Scientist: The target is adenine phosphoribosyltransferase from Gammaproteobacteria: MTHNVAADMRGNYIARRITPVANFPKPGITFRDITPALQDPRALRNSIDLFAERYDNMGLTQIVAIEARGFIFSAALADRLGIGLTLIRKAGKLPREVFSTSYTLEYGDDILELHKDSLKARDKIIIMDDMLATGGTMKAAVELVRNSPATIMEAAFVCELLYLGGRKEMDKIGINSYAICAFDE

The starting minibinder is: NPHIEIMKDMTYIQRLRYLQGVEKAMFAEEKAQRGDGEETDDELMDRIVDASMDMLDELREQDRARQ

Co-folded model of the target and the binder:
């Protein structure tokens, strides 16, 4: 029935432009491809508008973006809110001293890194990615940021795959999750 | 368009919040008045979002003209 947690027409507008791709990247996986939403200028603007409406009054100082698809929405939102952008990248990409962690994907592990000097005690941040699936990537990002004294206000996503339980995993570590839309299948 | 007059002195974020209410009302009104047609609920929702974005575009043009 419902497959959209935002429960408004703008979230539905975006959800209708996210395409399921069967057996990608491997058999048995249904990938949710956001590229049609990125190509539609109104869907893209609606996505950033929804994040901006939610986050405009939270006193955020930085958007923390997870490589690579998290960069797209995070950069647009940071510019819209007039605040900074902090990157979490895969191992070996950041040039200065880093905190490091690891996580399990459906087929492998990646090490994520954050510059040790990125976030201060005054910082109020959200961590953004495109998709909340199992929660593993965001959980690793949260643990990475928790090496710093910053306050994590929320984890934010374009879409959530309800059947994979990522929201419950984020709840277990005390992080509220926001998604523009969701899919229950 | 009375919504444009109401929104002309609002900030962009205020306009977004106002339009959420307008969109819900338009959807309910269009469904209540709709006969047997070919338009699905999804198509109606998209048309309504497109209409509110047209209003935001008009306001952007008016804001530029007033500077």
């Amino acid at each position: 029935m419902t497959h959209n947690v935002a429960a408004d027409m703008r979230g539905n507008y975006i959800a209708r432009r996210i395409t399921p791709v069967a057996n990608f990247p491997k058999p048995g996986i249904t990938f949710r491809d956001i590229t049609p939403a990125l190509q539609d200028p109104r869907a893209l603007r609606n996505s950033i508008d929804l994040f901006a409406e939610r986050y405009d009054n939270m006193g955020l100082t930085q958007i923390v973006a997870i490589e690579a698809r998290g960069f797209i929405f995070s950069a647009a939102l940071a510019d819209r809110l007039g605040i900074g952008l902090t990157l979490i990248r895969k191992a070996g990409k950041l040039p200065r001293e880093v905190f490091s962690t690891s996580y399990t994907l459906e087929y492998g592990d990646d090490i994520l890194e954050l510059h040790k000097d990125s976030l201060k005690a005054r910082d109020k941040i959200i961590i953004m990615d495109d998709m909340l699936a199992t929660g593993g990537t965001m959980k690793a990002a949260v643990e990475l940021v928790r090496n710093s004294p910053a306050t994590i206000m929320e984890a934010a996503f374009v879409c959530e795959l309800l059947y994979l339980g990522g929201r419950k995993e984020m709840d277990k570590i005390g992080i509220n999750s926001y998604a523009i839309c969701a899919f229950d299948e | 368009n009375p919504h444009i007059e109401i929104m002309k002195d609002m900030t962009y974020i205020q306009r977004l919040r106002y339009l959420q209410g307008v969109e819900k009302a338009m959807f309910a009104e269009e469904k209540a008045q709709r006969g047997d047609g070919e338009e699905t609920d999804d198509e109606l929702m998209d048309r309504i979002v497109d209409a509110s974005m047209d209003m935001l575009d008009e306001l952007r043009e008016q804001d530029r003209a007033r500077q």

Colleague: All structures and binding outcomes here are computed predictions, and none comes from an experiment.

Scientist: Compared with the start, does lysine in place of the binder's Ala51 improve predicted binding?

Colleague: Yes, it improves. Neither side chain makes steady contact with the target from this spot on helix 3, so the contacts leave the gain unexplained. This design becomes the template, the best so far, on which further mutations are made.

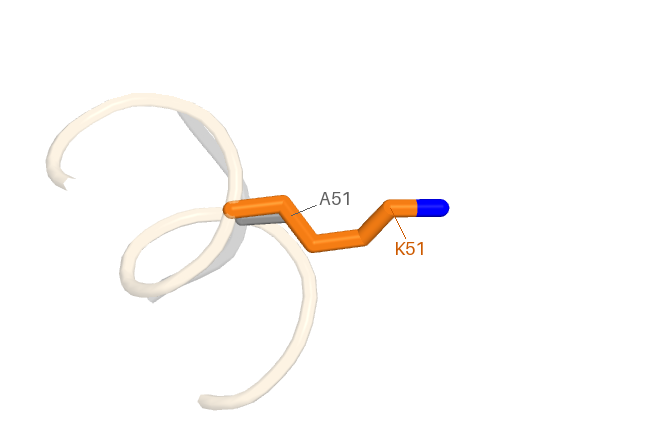
Lysine in place of Ala51, with the old side chain gray, the new one orange and no target residue (blue elsewhere) near enough to draw. Each close-up shows one of several predicted models, with close polar atoms joined by dashes; a bond that most other predictions lack is treated as absent in the text.

Scientist: Is a design with threonine in place of Ile13 and glutamate in place of Asp46 predicted to outperform the template?

Colleague: No, it underperforms. On helix 2, Ile13 rests against the target's Ala52 and Asp56, while threonine only grazes Asp56. On helix 3, Glu46 keeps the salt bridges to the target's Arg16 and Arg17, but the binder's nearby Asp42 loses hold of Arg16. Either mutation could be responsible.

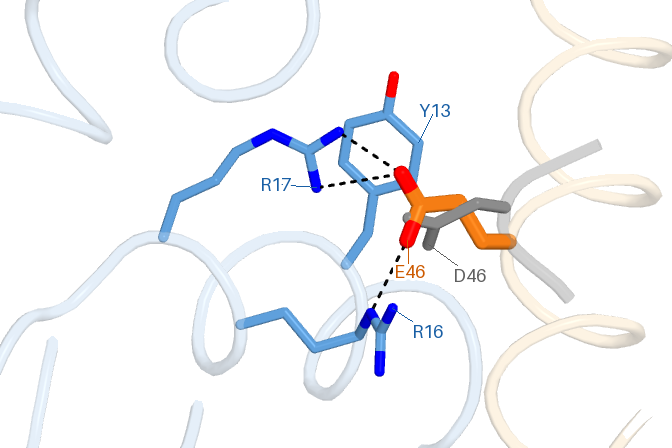
Glutamate in place of Asp46, with the target's Tyr13, Arg16 and Arg17.

Scientist: Would glutamate in place of Asp57 tighten or loosen the modelled grip?

Colleague: Loosen it. Asp57, on helix 3, forms salt bridges with the target's Arg42 and Arg45, whereas glutamate finds no steady partner. The charge is the same, so the extra length probably misplaces it.

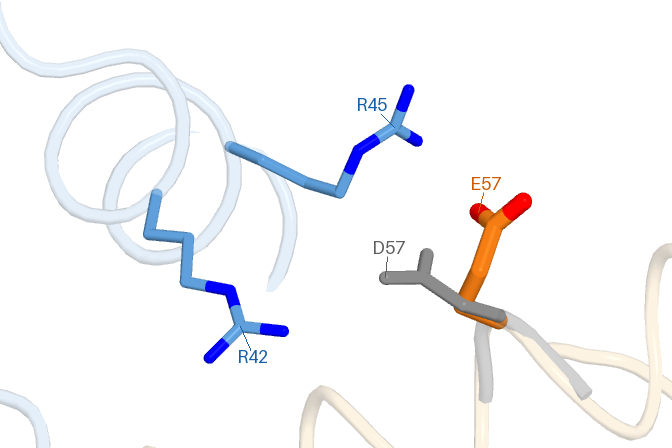
Glutamate in place of Asp57, with the target's Arg42 and Arg45.

Scientist: Does phenylalanine in place of Leu16 tend to improve or spoil predicted binding?

Colleague: It tends to spoil it. Leu16, on helix 2, lies against the target's Asp49. The ring also reaches the target's Arg10, Leu50 and Glu53, and the binder's Arg17 gains a salt bridge to Glu53, but its Ile13 leaves the target's Asp56. The added bulk may disturb how the helix sits.

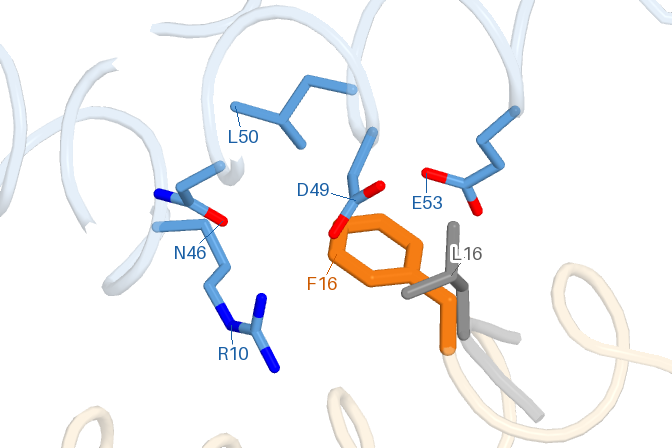
Phenylalanine in place of Leu16, with the target's Arg10, Asn46, Asp49, Leu50 and Glu53.

Scientist: Up, down or flat: what does aspartate in place of Met53 do to predicted binding?

Colleague: Down, by a lot. Met53 reaches from helix 3 to nestle against the target's Arg42, Arg45 and Asn46. Aspartate still meets Arg42, forms a salt bridge with Arg45 and hydrogen-bonds to Asn46, but these apparently cannot replace a long nonpolar side chain. The binder's Asp50 also stops leaning on the target's Tyr13.

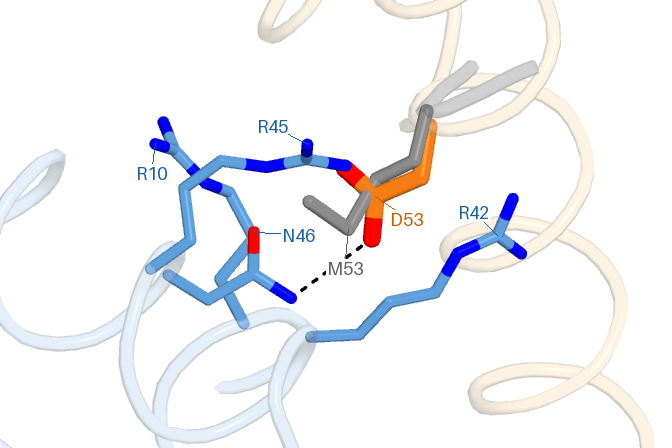
Aspartate in place of Met53, with the target's Arg10, Arg42, Arg45 and Asn46.

Scientist: Which way does predicted affinity move with asparagine in place of Asp57?

Colleague: Downward. The salt bridges to the target's Arg42 and Arg45 give way to a hydrogen bond with Arg45, which the binder's Tyr12 now bonds to as well. Together with the glutamate result, this suggests the position needs both aspartate's charge and its length.

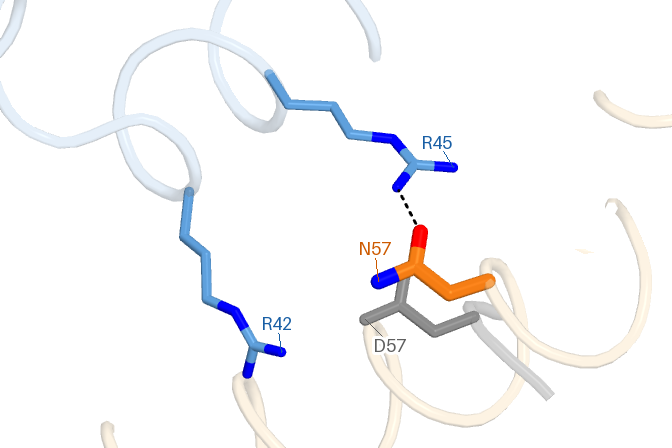
Asparagine in place of Asp57, with the target's Arg42 and Arg45.

Scientist: With glutamate in place of Leu16 and tryptophan in place of Val49, does predicted binding improve on the template's?

Colleague: No, it declines sharply, and the binder cannot be placed on the target with confidence. In the template, Val49 on helix 3 fits against the target's Met9, Arg10 and Tyr13. Tryptophan may crowd that spot, and Glu16 may repel the target's Asp49, but their effects cannot be separated.

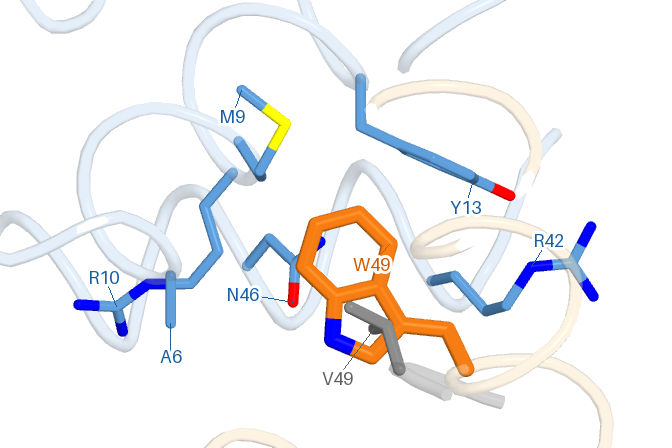
Tryptophan in place of Val49, with the target's Ala6, Met9, Arg10, Tyr13, Arg42 and Asn46.

Scientist: Is glutamine in place of Asp50 expected to outperform the template?

Colleague: No, it underperforms badly. From helix 3, Asp50 hydrogen-bonds to the target's Tyr13 and holds its Arg42 through a salt bridge and a backbone hydrogen bond. Glutamine merely rests against Tyr13, so a short, charged side chain seems necessary to tie these residues together.

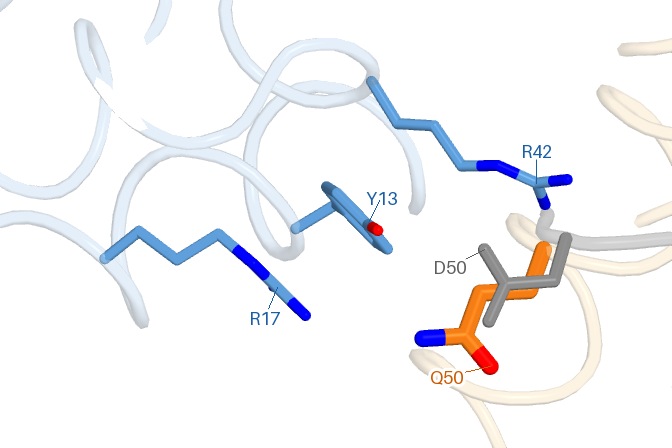
Glutamine in place of Asp50, with the target's Tyr13, Arg17 and Arg42.

Scientist: Would asparagine in place of Asp9, with methionine in place of Glu23, tighten or loosen the predicted grip?

Colleague: Tighten it. The binder's position 9 sits in a loop and has no steady target contact either way. On helix 2, Glu23's salt bridge to the target's Arg10 is traded for methionine lying against both Met9 and Arg10. That nonpolar contact is a plausible cause, though neither mutation is seen alone. Both join Lys51 in the template.

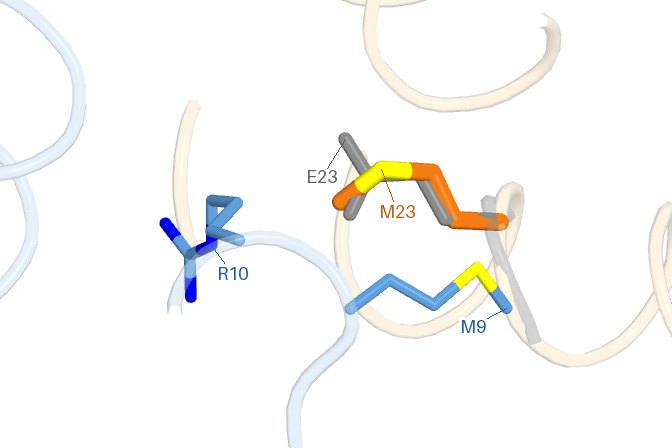
Methionine in place of Glu23, with the target's Met9 and Arg10.

Scientist: Does threonine in place of Val49 tend to improve or spoil modelled binding?

Colleague: It spoils it severely. Threonine keeps contact with the target's Tyr13 but loses Met9 and Arg10. It is about valine's size, so the likely trouble is a polar hydroxyl where a methyl group was.

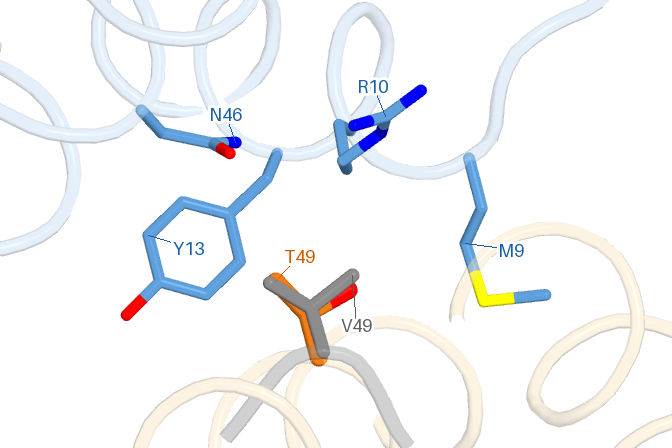
Threonine in place of Val49, with the target's Met9, Arg10, Tyr13 and Asn46.

Scientist: Is predicted binding up, down or flat with isoleucine in place of Met45 and serine in place of Asp46?

Colleague: Down. On helix 3, Ile45 keeps methionine's contacts with the target's Met9 and Asn12, although the binder's Ile48 slips off Met9. Serine gives up the salt bridges to the target's Arg16 and Arg17 and hardly reaches Tyr13. The binder's Asp42 gains a hydrogen bond to Asn12. The lost charge is a reasonable suspect, but isoleucine may contribute.

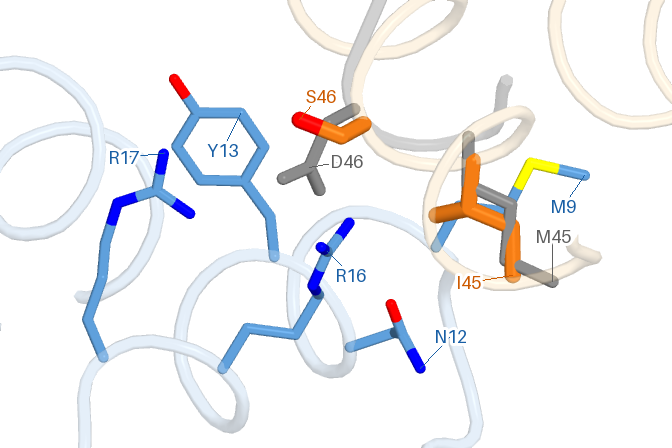
Isoleucine in place of Met45 and serine in place of Asp46, with the target's Met9, Asn12, Tyr13, Arg16 and Arg17.

Scientist: Where does computed affinity go with valine in place of Leu16?

Colleague: Steeply downward. Valine loses the target's Asp49 and only brushes its Arg10. The binder's Ile13 and Asp50 also stop resting on the target's Ala52 and Tyr13, respectively. Since larger phenylalanine fares worse too, leucine's size and shape seem to suit this spot.

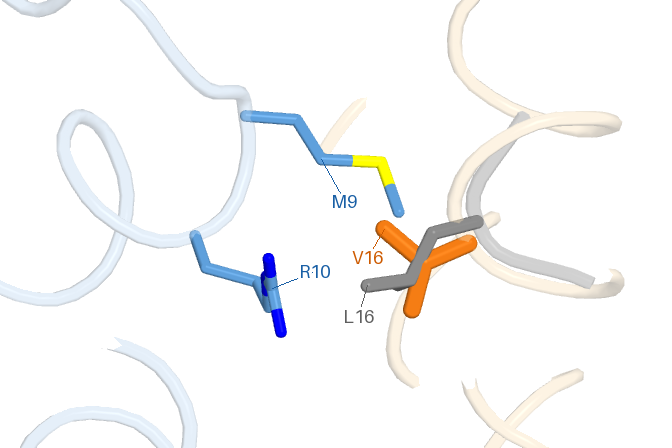
Valine in place of Leu16, with the old binder laid onto the new pose beside the target's Met9 and Arg10.

Scientist: Does predicted binding improve with serine in place of Asp42 and asparagine in place of Asp57?

Colleague: No, it declines greatly. Ser42, on helix 3, still touches the target's Arg16 but loses the salt bridge, and Asn57 again offers only a hydrogen bond to the target's Arg45. Asn57 alone costs less, on an earlier template, which suggests that removing Asp42's charge adds to the damage.

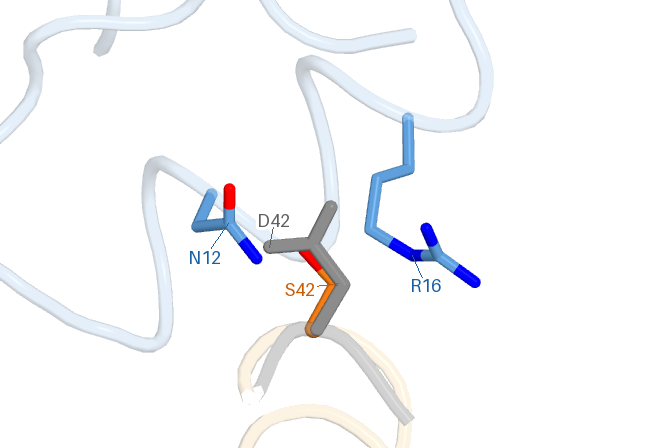
Serine in place of Asp42, with the target's Asn12 and Arg16.

Scientist: Is leucine in place of Val49 predicted to beat the template?

Colleague: No, it falls far short, and no reliable binding arrangement emerges, so there are no new contacts to read. Leucine is nonpolar but longer, and may not fit where valine meets the target's Met9, Arg10 and Tyr13. Taken with threonine and tryptophan, it suggests that both size and polarity matter here.

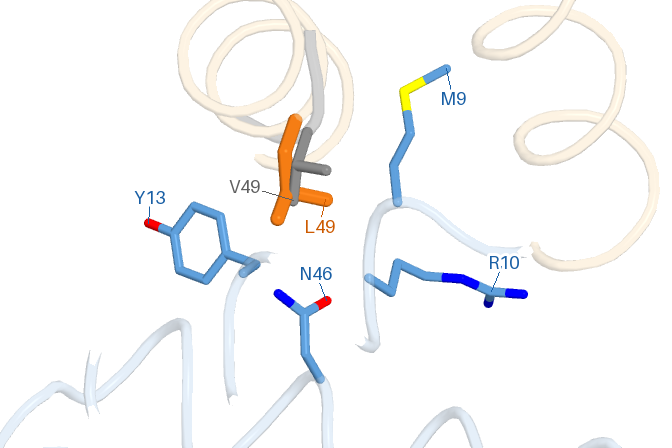
Leucine in place of Val49, laid onto the earlier design's pose beside the target's Met9, Arg10, Tyr13 and Asn46.

Scientist: Would leucine in place of Tyr12 and serine in place of Asp50 tighten or loosen the computed grip?

Colleague: Loosen it considerably. Tyr12, on helix 2, hydrogen-bonds to the target's Arg45 and Asp49; leucine cannot, and leans on the target's Arg80 instead. Ser50 scarcely reaches the target's Tyr13 and Arg42, and the binder's Asp42 loses its salt bridge to Arg16. This fits the earlier sensitivity at Asp50, but leaves Tyr12's share unknown.

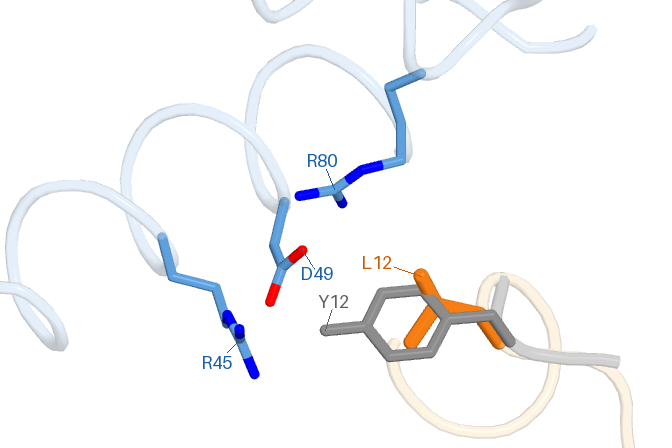
Leucine in place of Tyr12, with the target's Arg45, Asp49 and Arg80.

Scientist: Do arginine in place of Ile13 and glutamine in place of Met53 tend to improve or spoil predicted binding?

Colleague: They spoil it badly. The binder's Arg13 loses isoleucine's snug fit against the target's Ala52 and Asp56, only skimming that area. Gln53 hydrogen-bonds to the target's Arg45 and Asn46, while the binder's Arg17, Met23 and Met45 all shed contacts. As with aspartate at 53, new polar bonds don't seem to compensate, though either mutation could drive the loss.

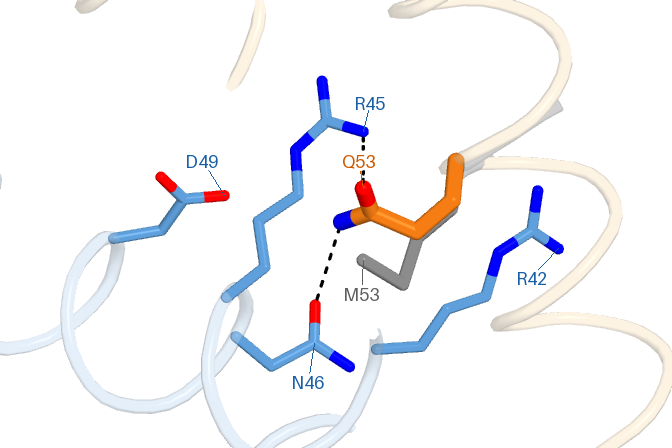
Glutamine in place of Met53, with the target's Arg42, Arg45, Asn46 and Asp49.

Scientist: Up, down or flat for predicted binding with arginine in place of Gln20?

Colleague: Up. From helix 2, glutamine makes only glancing contact with the target's Asp8, Arg10 and Glu53. Arginine forms a salt bridge with Glu53, which apparently outweighs sitting near the positive Arg10. The template now carries Arg20.

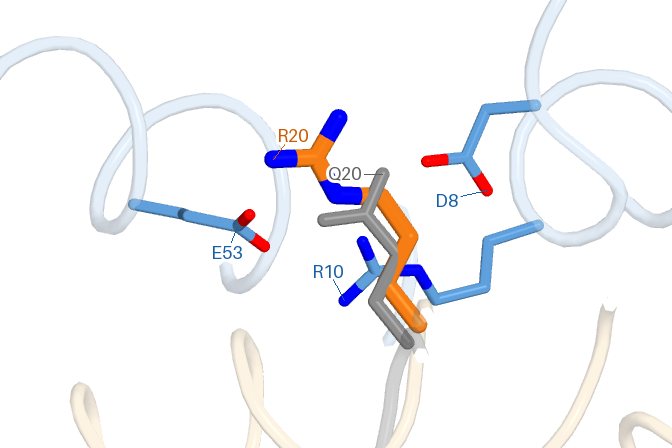
Arginine in place of Gln20, with the target's Asp8, Arg10 and Glu53.

Scientist: Which direction does predicted affinity take with arginine in place of Met23?

Colleague: Sharply downward. Arginine stays against the target's Arg10, bringing like charges together, and loses the target's Met9, as does the binder's Ile48. New contacts from the binder's Tyr12 to the target's Arg45 and Arg80 don't make up for it. Unlike Arg20, this arginine gains no salt bridge to offset the likely repulsion.

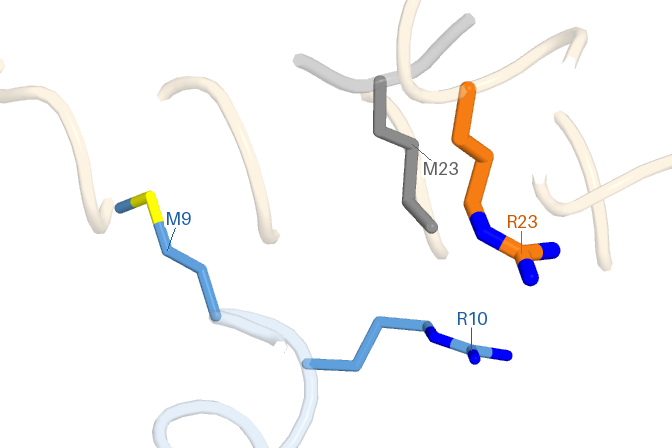
Arginine in place of Met23, with the target's Met9 and Arg10.

Scientist: Which design is best overall?

Colleague: The template carrying Asn9, Arg20, Met23 and Lys51. It is predicted to bind far better than the start, with a confidently modelled interface. Its sequence is: NPHIEIMKNMTYIQRLRYLRGVMKAMFAEEKAQRGDGEETDDELMDRIVDKSMDMLDELREQDRARQ

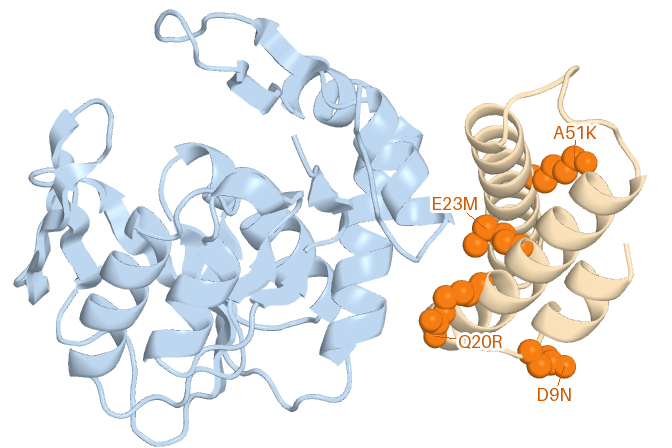
The final complex, with the target pale blue, the binder pale orange and side chains that differ from the start as orange spheres.

Scientist: What does this target want from a binder?

Colleague: The predictions favor short acidic side chains along helix 3, facing the target's arginines. The binder's Asp50 and Asp57, which hold Arg42 and Arg45 between them, have the clearest support. Its Asp42 and Asp46, facing Arg16 and Arg17, also look worth keeping, though they change only in paired mutations.

Among these charges, the predictions favor well-fitted nonpolar side chains: valine at 49 against the target's Met9, Arg10 and Tyr13, methionine at 53 along its Arg42 and Arg45, and leucine at 16 against its Asp49. On helix 2, they also favor methionine at 23 over the target's Met9 and arginine at 20 paired with its Glu53. The binder's Tyr12 and Ile13 are sensible to retain, on weaker evidence, and Lys51 helps for reasons the contacts don't reveal.

They argue against lengthening or neutralizing those aspartates, resizing Leu16 or Val49, making position 49 or 53 polar, and putting a positive charge beside the target's Arg10 without an acidic partner. Extra contacts or a new salt bridge alone don't guarantee better predicted binding, especially when they come at the cost of a close nonpolar fit.